Target, elicitin: MKTFAYAAAAAVACLATQTAAYDETTVCPSSETAKLLALAADPYLSSCQTASGYTFVPPSAYPTEAQVLLMCLTSDCYSLISDLLALDPSDCVIDFGTVKINVLELADSFLPNCTALGFSA

Starting nanobody, numbered sequentially along its chain: EVQLLESGGGEVQPGGSLRLSCAASGFTLSSYVMSWYRQAPGKQREWVSTITRTGRTVYAESVKGRFTISRDNAKNTLYLQMSSLRAEDTAVYYCAKHEKRRTRGGIVIYSDAYWGQGTLVTVKP

Predicted starting complex, target first:
């Protein structure tokens, strides 16, 4: 029994290194960029950007830890990310010149990040 | 009724220290995510620091290493210990309670702040 507990802990650590990776190299087709235009009209965009200080359309970077925290504190940010996921973004990168962003990774990571920070139940 | 009463503001010389207090009533402070915000004259309100329900603390980069957020559950009081104060720290400081909400997906979150009236901190140039 004691050895099984240690083996389980080691297996969890190995599993963390094997979790799904997002594509960091394949450039998205223009149809993926058009999905961000739909987000520009989203009713939650303005309040989420103001509260967090993060610009989604167009972004210049991935959000900082402080910006993620502020998004987690903002109900409209949860609604905005839900709407972004509903656009069914693909696993690819959009090159904004200053940054390459996988929108699926950004959107998928939001709720787990908020949970890890203690802002969701 | 929820109330947040900030105190401890005042004038201080550069490099000085102050401790701000926020006495909470109408709710158990440790059951909520709590923050400090500040607003300098002519500027937008900005986030300073947050303490989670489990006691994890996070700080704005501009105050990291100089300010400490804490709470005293027995007194139902939130604190901001400020040290190495600078002229740019001059602002009205607000205590904030993050409201318990449910997302469209049914997840309980602590978001959107209820604000106190604020306490003025002035760091002389």
């Amino acid at each position: 029994m004691k050895t099984f507990a240690y083996a389980a802990a080691a297996a969890v650590a190995c599993l963390a290194t094997q979790t799904a990776a997002y594509d960091e190299t394949t450039v998205c087709p223009s149809s993926e960029t058009a999905k961000l235009l739909a987000l520009a009209a989203d009713p939650y965009l303005s309040s989420c950007q103001t509260a967090s200080g993060y610009t989604f359309v167009p972004p210049s970077a991935y959000p900082t830890e402080a910006q993620v925290l502020l998004m987690c504190l903002t109900s409209d940010c949860y609604s905005l990310i839900s709407d972004l996921l509903a656009l069914d973004p693909s696993d690819c990168v959009i090159d904004f010149g200053t940054v390459k962003i996988n929108v699926l990774e950004l959107a998928d990571s939001f709720l787990p990040n908020c949970t890890a920070l203690g802002f969701s139940a | 009724e929820v109330q947040l009463l900030e105190s401890g503001g005042g004038e201080v010389q550069p490099g000085g220290s102050l401790r701000l207090s926020c006495a909470a009533s109408g709710f158990t402070l440790s059951s909520y995510v709590m923050s400090w915000y500040r607003q300098a004259p002519g500027k937008q309100r900005e986030w300073v620091s947050t303490i989670t329900r489990t006691g994890r603390t996070v700080y704005a980069e501009s105050v990291k290493g100089r300010f400490t957020i804490s709470r005293d559950n027995a007194k139902n009081t939130l604190y901001l210990q400020m040290s190495s104060l600078r002229a740019e720290d001059t602002a009205v400081y607000y205590c904030a309670k993050h409201e318990k909400r449910r997302t469209r997906g049914g997840i309980v979150i602590y978001s959107d702040a209820y604000w106190g009236q604020g306490t003025l901190v002035t760091v002389k140039p």

All structures and binding changes described here are computed predictions, not experimental observations.

## Design 1

Problem: Is Val58Met + His98Ile a gain or a loss for binding?

Solution: A predicted loss. In the starting binder, Val58 in CDR2 rests against target Leu69, and His98 in CDR3 against target Leu73. Both replacements are nonpolar, like those leucines, but alter the shape presented to them. The variant cannot be placed reliably on the target, and neither change can be blamed alone.

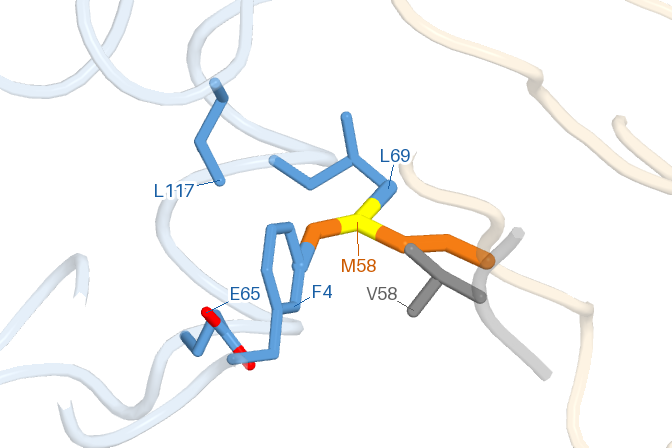
Val58Met near Glu65, Leu69 and Leu117, with the old side chain gray, the new one orange and target residues blue. Throughout, dashed lines are the polar contacts of just the one model drawn; the text goes by what most predictions agree on, which may be fewer bonds.

## Design 2

Problem: With Ser35Arg + Thr103Asn + Ser111Thr, is the complex more or less stable?

Solution: Less stable, as modelled. Originally, Ser35 in CDR1 grazes target Leu73, while in CDR3 Thr103 meets target Tyr78 and Ser111 lies along target Leu73, Thr74 and Ser75. Larger side chains at 35 and 111 may crowd the area around Leu73, but there is no dependable structure to check.

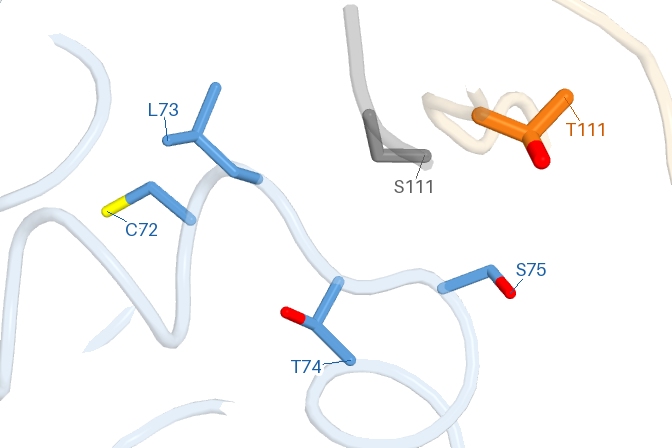
Ser111Thr beside target Cys72, Leu73, Thr74 and Ser75.

## Design 3

Problem: Will Tyr110Ala let the binder engage the target more strongly?

Solution: No, less strongly, by prediction. Tyr110 in CDR3 forms a backbone-to-backbone hydrogen bond with target Phe119. Alanine has the same backbone groups, yet no convincing complex emerges, which suggests that the ring helps seat this stretch of the loop.

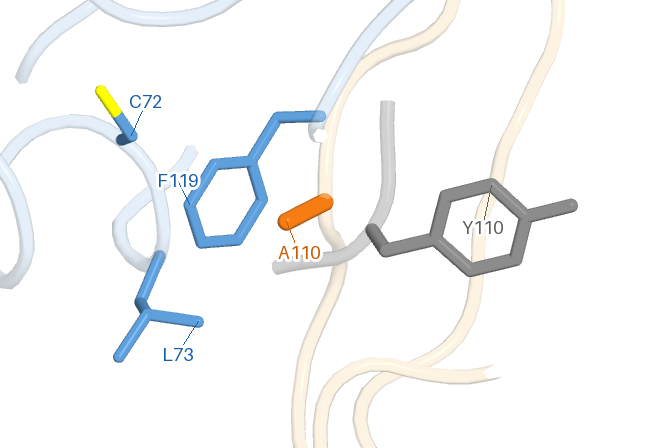
Tyr110Ala with target Cys72, Leu73 and Phe119.

## Design 4

Problem: What does Ile109Leu do to target engagement?

Solution: Little change is predicted. This CDR3 side chain keeps its contact with target Tyr78 and trades target Ser120 for Ser75. Elsewhere, binder Val58 and Ile107 gain packing, while Thr50 and Thr52 leave target Phe119 and Val108 loses its backbone bond to target Ala121. These shifts may cancel out, and the starting sequence remains the best design so far.

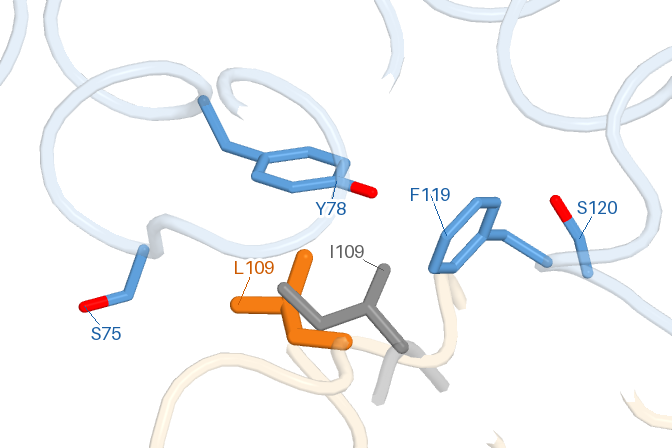
Ile109Leu among target Ser75, Tyr78, Phe119 and Ser120.

## Design 5

Problem: Does Thr50Ile make this binder stickier to the target?

Solution: No, it is predicted to be less sticky. Thr50 in CDR2 sits against target Phe119, and with isoleucine the binding arrangement becomes uncertain. Although the neighbor is hydrophobic, the position may need threonine's smaller size or its hydroxyl.

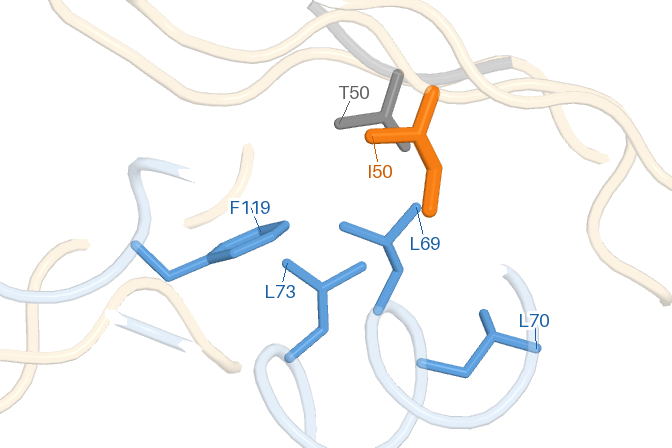
Thr50Ile near target Leu69, Leu70, Leu73 and Phe119.

## Design 6

Problem: Tighter or looser binding after Val33Ile + Thr52Leu + Lys100Phe?

Solution: Much tighter, as predicted, and all three changes are carried forward. Ile33 in CDR1 keeps valine's contact with target Phe119, while position 52 in CDR2 moves from Phe119 to target Leu117. In CDR3, Lys100 has no lasting partner, but Phe100 reaches target Leu73 and Phe119.

The binder also shifts, bringing its Tyr110 to target Leu73 and Ser75 and taking its framework Trp47 off target Leu69. Better coverage of a hydrophobic patch plausibly explains the gain, though this design does not separate the three contributions.

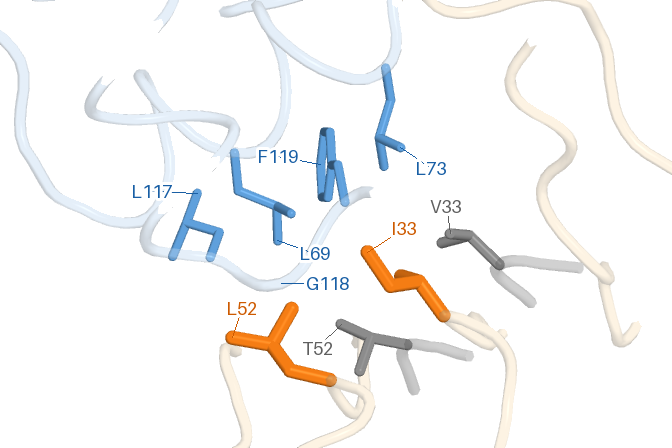
Val33Ile + Thr52Leu with target Leu69, Leu73, Leu117 and Phe119.

## Design 7

Problem: Would you call Arg102Ile + Gly105Asp a gain or a loss for binding?

Solution: A computed gain, making this the best design so far. The direct contacts of these CDR3 residues do not explain it: before and after, 102 only brushes target Ala121 and 105 has no regular partner. The effect may be indirect, since binder Arg53 gains a hydrogen bond to the backbone of target Ser120, Trp47 regains target Leu69, and Phe100 moves from target Phe119 to Ala121. Binder Tyr110 gives up its newly acquired contacts.

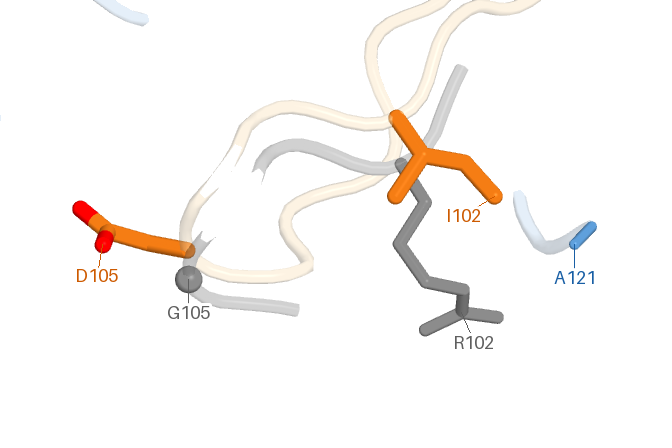
Arg102Ile + Gly105Asp with target Ala121.

## Design 8

Problem: If Ile33Trp + His98Trp + Phe100Ile goes into the binder, is the complex more or less stable?

Solution: Far less stable, by prediction. The tryptophans keep their predecessors' target partners, Phe119 for position 33 and Leu73 for 98, while 100 switches from target Ala121 to Phe119. Binder Arg53 loses its hydrogen bonds to target Ser120. The bulky rings may disturb the fit, but removing Phe100 could also be responsible.

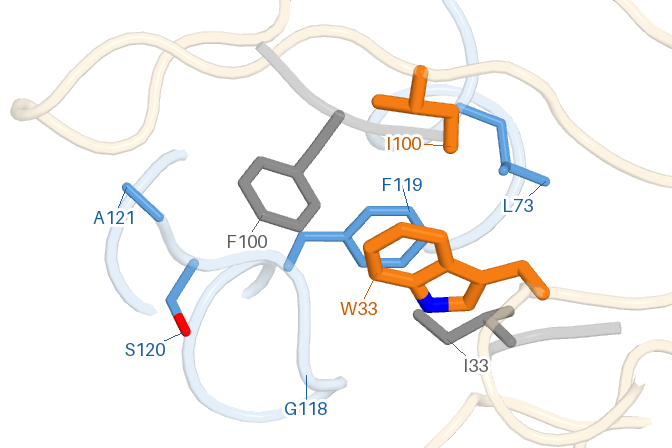
Ile33Trp + Phe100Ile near target Leu73 and Gly118 through Ala121.

## Design 9

Problem: Will the binder engage the target more strongly with Ile109Val?

Solution: No, about as strongly in the model, so Ile109 stays. Valine still meets target Tyr78 and adds Ser75. Together with the leucine result, this suggests that several aliphatic shapes serve equally well against the tyrosine ring.

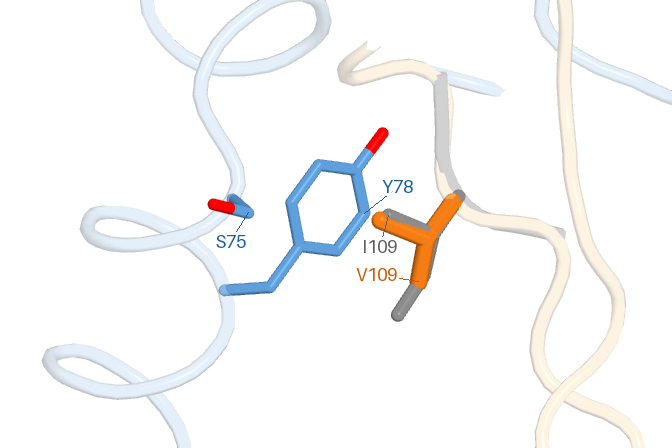
Ile109Val beside target Ser75 and Tyr78.

## Design 10

Problem: What consequence do you expect from Ile109Thr + Tyr110Phe + Ser111Gly?

Solution: Much weaker predicted engagement, with the binder repositioned. Residue 109 leaves target Tyr78 for Met1, and 111 loses target Ser75. Tyr110 lies against target Phe119 and Ser120 and hydrogen-bonds to the latter's backbone; Phe110 instead lies along target Leu73 through Ser75, with a backbone bond to target Lys2. Added polarity at 109 or the missing hydroxyl at 110 could unseat the loop, but neither is tested alone.

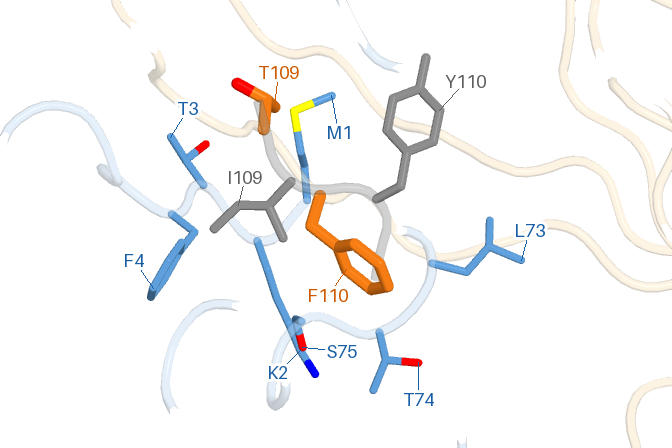
Tyr110Phe + Ile109Thr near target Met1 through Phe4 and Leu73 through Ser75, with the old binder overlaid on the new pose.

## Design 11

Problem: Does Arg53Tyr + Phe100Tyr make the binder stickier?

Solution: No, less sticky, as computed. In CDR2, Tyr53 preserves arginine's hydrogen bonds to target Ser120 but replaces the bond to the target's Gly118 backbone with simple packing. Tyr100 only skims target Ala121, where phenylalanine makes fuller contact. Either change may loosen the hold on the target's C-terminal tail.

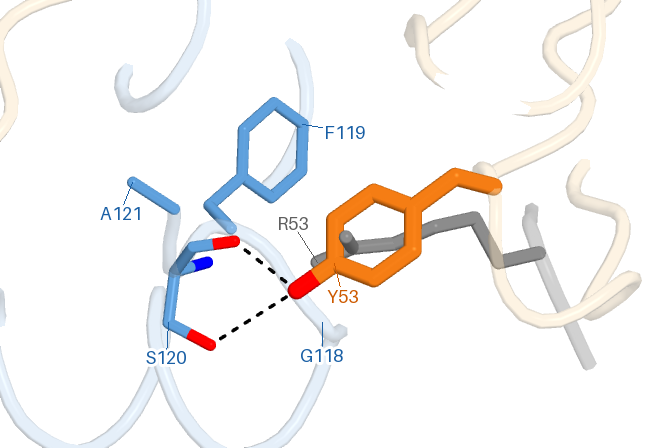
Arg53Tyr alongside target Gly118, Phe119, Ser120 and Ala121.

## Design 12

Problem: Is binding tighter or looser after Phe100Lys?

Solution: Far looser, by prediction. Restoring the original lysine nearly removes the contact with target Ala121, and binder Arg53 and Tyr110 both lose hydrogen bonding to target Ser120. This single change shows that Phe100 matters here, perhaps because its rigid nonpolar ring steadies the target's tail for those bonds.

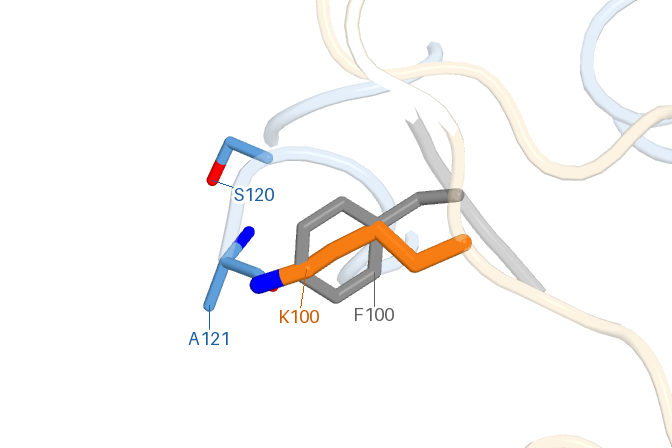
Phe100Lys near target Ser120 and Ala121.

## Design 13

Problem: In your view, is Ser111Gly a gain or a loss for binding?

Solution: A predicted gain, and it joins the best design so far. Serine leans on target Ser75, whereas glycine makes only glancing contact with Leu73 through Ser75. In exchange, binder Ile109 reaches Ser75, Tyr110 pairs backbones with it, and Arg53 bonds to the backbone of target Ala121. Removing the side chain may give the loop room or flexibility to settle. The same change appears in design 10, so a losing combination can conceal a useful member.

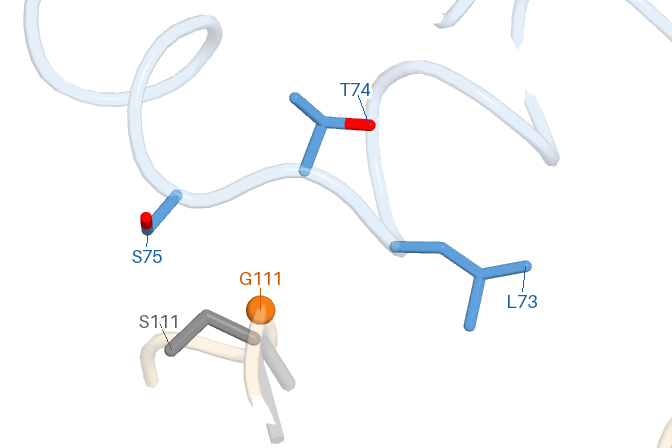
Ser111Gly beside target Leu73, Thr74 and Ser75.

## Design 14

Problem: Would Tyr110Arg + Gly111Arg make the complex more or less stable?

Solution: Much less stable, as modelled, with no trustworthy placement of the binder. The changes remove a ring that lies against target Leu73 and Phe119 and put a long side chain where glycine has none. Adjacent positive charges probably suit this nonpolar surface poorly, and crowding may add to the cost.

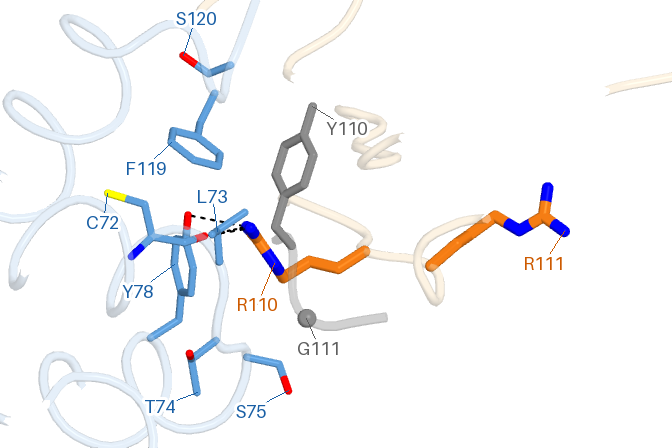
Tyr110Arg + Gly111Arg among target Leu73, Ser75, Tyr78, Phe119 and Ser120.

## Design 15

Problem: Will Phe100Arg strengthen the binder's engagement of the target?

Solution: No, it is expected to weaken it. Arginine maintains contact with target Ala121, but binder Tyr110 loses its hydrogen bond to the backbone of target Ser120, as it does with Lys100. Reaching Ala121 is apparently not enough, and a flexible, charged chain may support the tail less well than a phenyl ring.

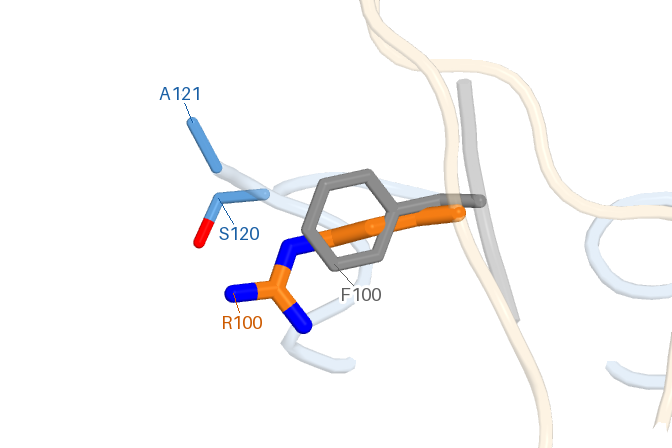
Phe100Arg with target Ser120 and Ala121.

## Design 16

Problem: How does Val108Phe + Gly111His affect target engagement?

Solution: Far weaker engagement is predicted. Val108 in CDR3 nestles against target Ser120 and Ala121, but Phe108 merely grazes target Tyr78 and Ser79. His111 hardly meets target Leu73, and binder Arg53, Phe100 and Tyr110 all lose interactions with the target's tail. One or both rings may be too large for this fit.

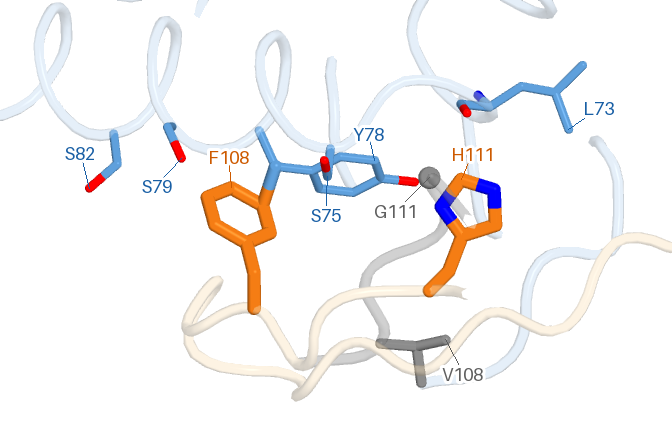
Val108Phe + Gly111His near target Leu73, Ser75, Tyr78 and Ser79, with the old binder superimposed on the new pose.

## Design 17

Problem: Is the binder stickier with Val108Ile + Gly111Pro?

Solution: No, much less sticky in the prediction. Pro111 contacts target Leu73, Thr74, Ser75 and Tyr78, but the binder shifts and Ile108 is left without a consistent partner. Binder Arg53 loses its bonds to the backbones of target Ser120 and Ala121. Proline's rigidity may distort the loop despite the added packing, although the change at 108 could contribute.

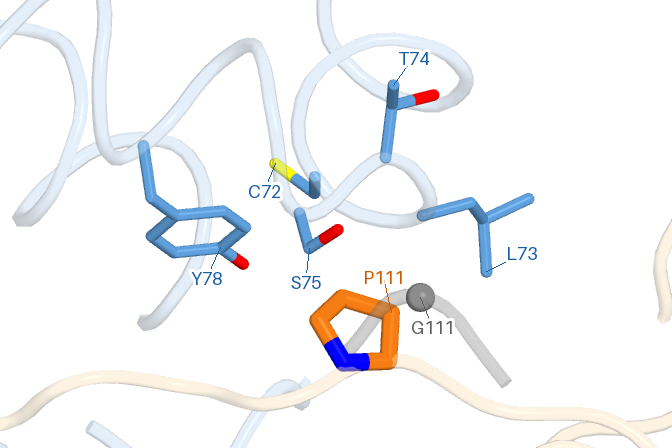
Gly111Pro near target Cys72 through Ser75 and Tyr78, with the old binder laid over the new pose.

## Design 18

Problem: Tighter or looser binding after Val58Ile?

Solution: Neither, really, according to the prediction, so Val58 stays. Isoleucine keeps the contacts with target Ala66 and Leu69 and extends to Glu65. An extra methyl group beside a charged residue probably offers little hydrophobic benefit.

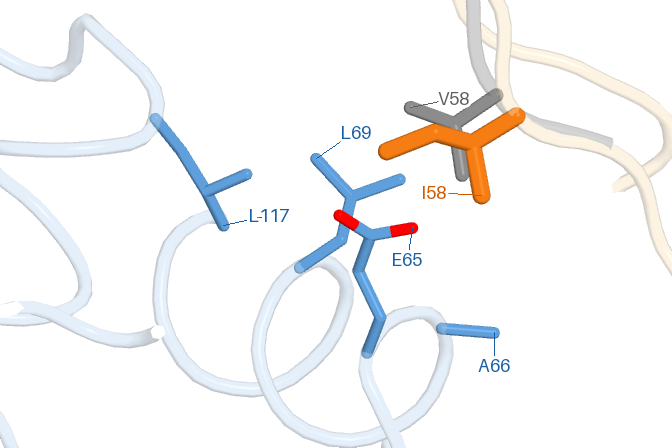
Val58Ile near target Glu65, Ala66, Leu69 and Leu117.

## What the predictions favor

The best overall is design 13, predicted to bind far better than the start. It carries Val33Ile + Thr52Leu + Lys100Phe + Arg102Ile + Gly105Asp + Ser111Gly.

Final sequence: EVQLLESGGGEVQPGGSLRLSCAASGFTLSSYIMSWYRQAPGKQREWVSTILRTGRTVYAESVKGRFTISRDNAKNTLYLQMSSLRAEDTAVYYCAKHEFRITRDGIVIYGDAYWGQGTLVTVKP

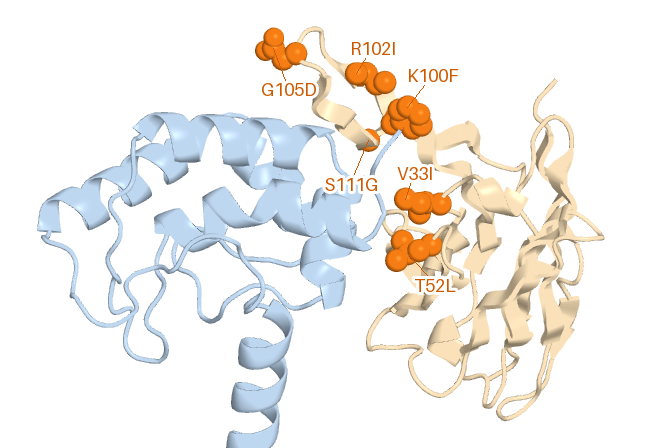
The final complex, with the target pale blue, the binder pale orange and side chains that differ from the start as orange spheres.

The predictions favor nonpolar coverage of the target's helices and neighboring Phe119. In the confidently modelled final interface, binder Trp47, Thr50 and Val58 gather around target Leu69, and His98 meets target Leu73. Binder Ile33 and Leu52 cover Phe119, Ile107 meets target Leu111, and Ile109 rests on target Tyr78. Similar aliphatic side chains are tolerated at 58 and 109, while threonine is preferred to isoleucine at 50.

They also favor a hydrogen-bonded hold on the target's tail, Gly118 through Ala121. Binder Arg53 and Tyr110 supply the bonds, with Phe100 and the compact Val108 packed alongside. Glycine is favored at 111, probably because it lets Tyr110 pair with the backbone of target Ser75.

The clearest things to avoid are a positive charge at binder position 100 and removal of the ring at 110. Large rings at 33, 98 or 108, and bulky or rigid residues at 111, also look unfavorable, though that evidence comes only from combined changes.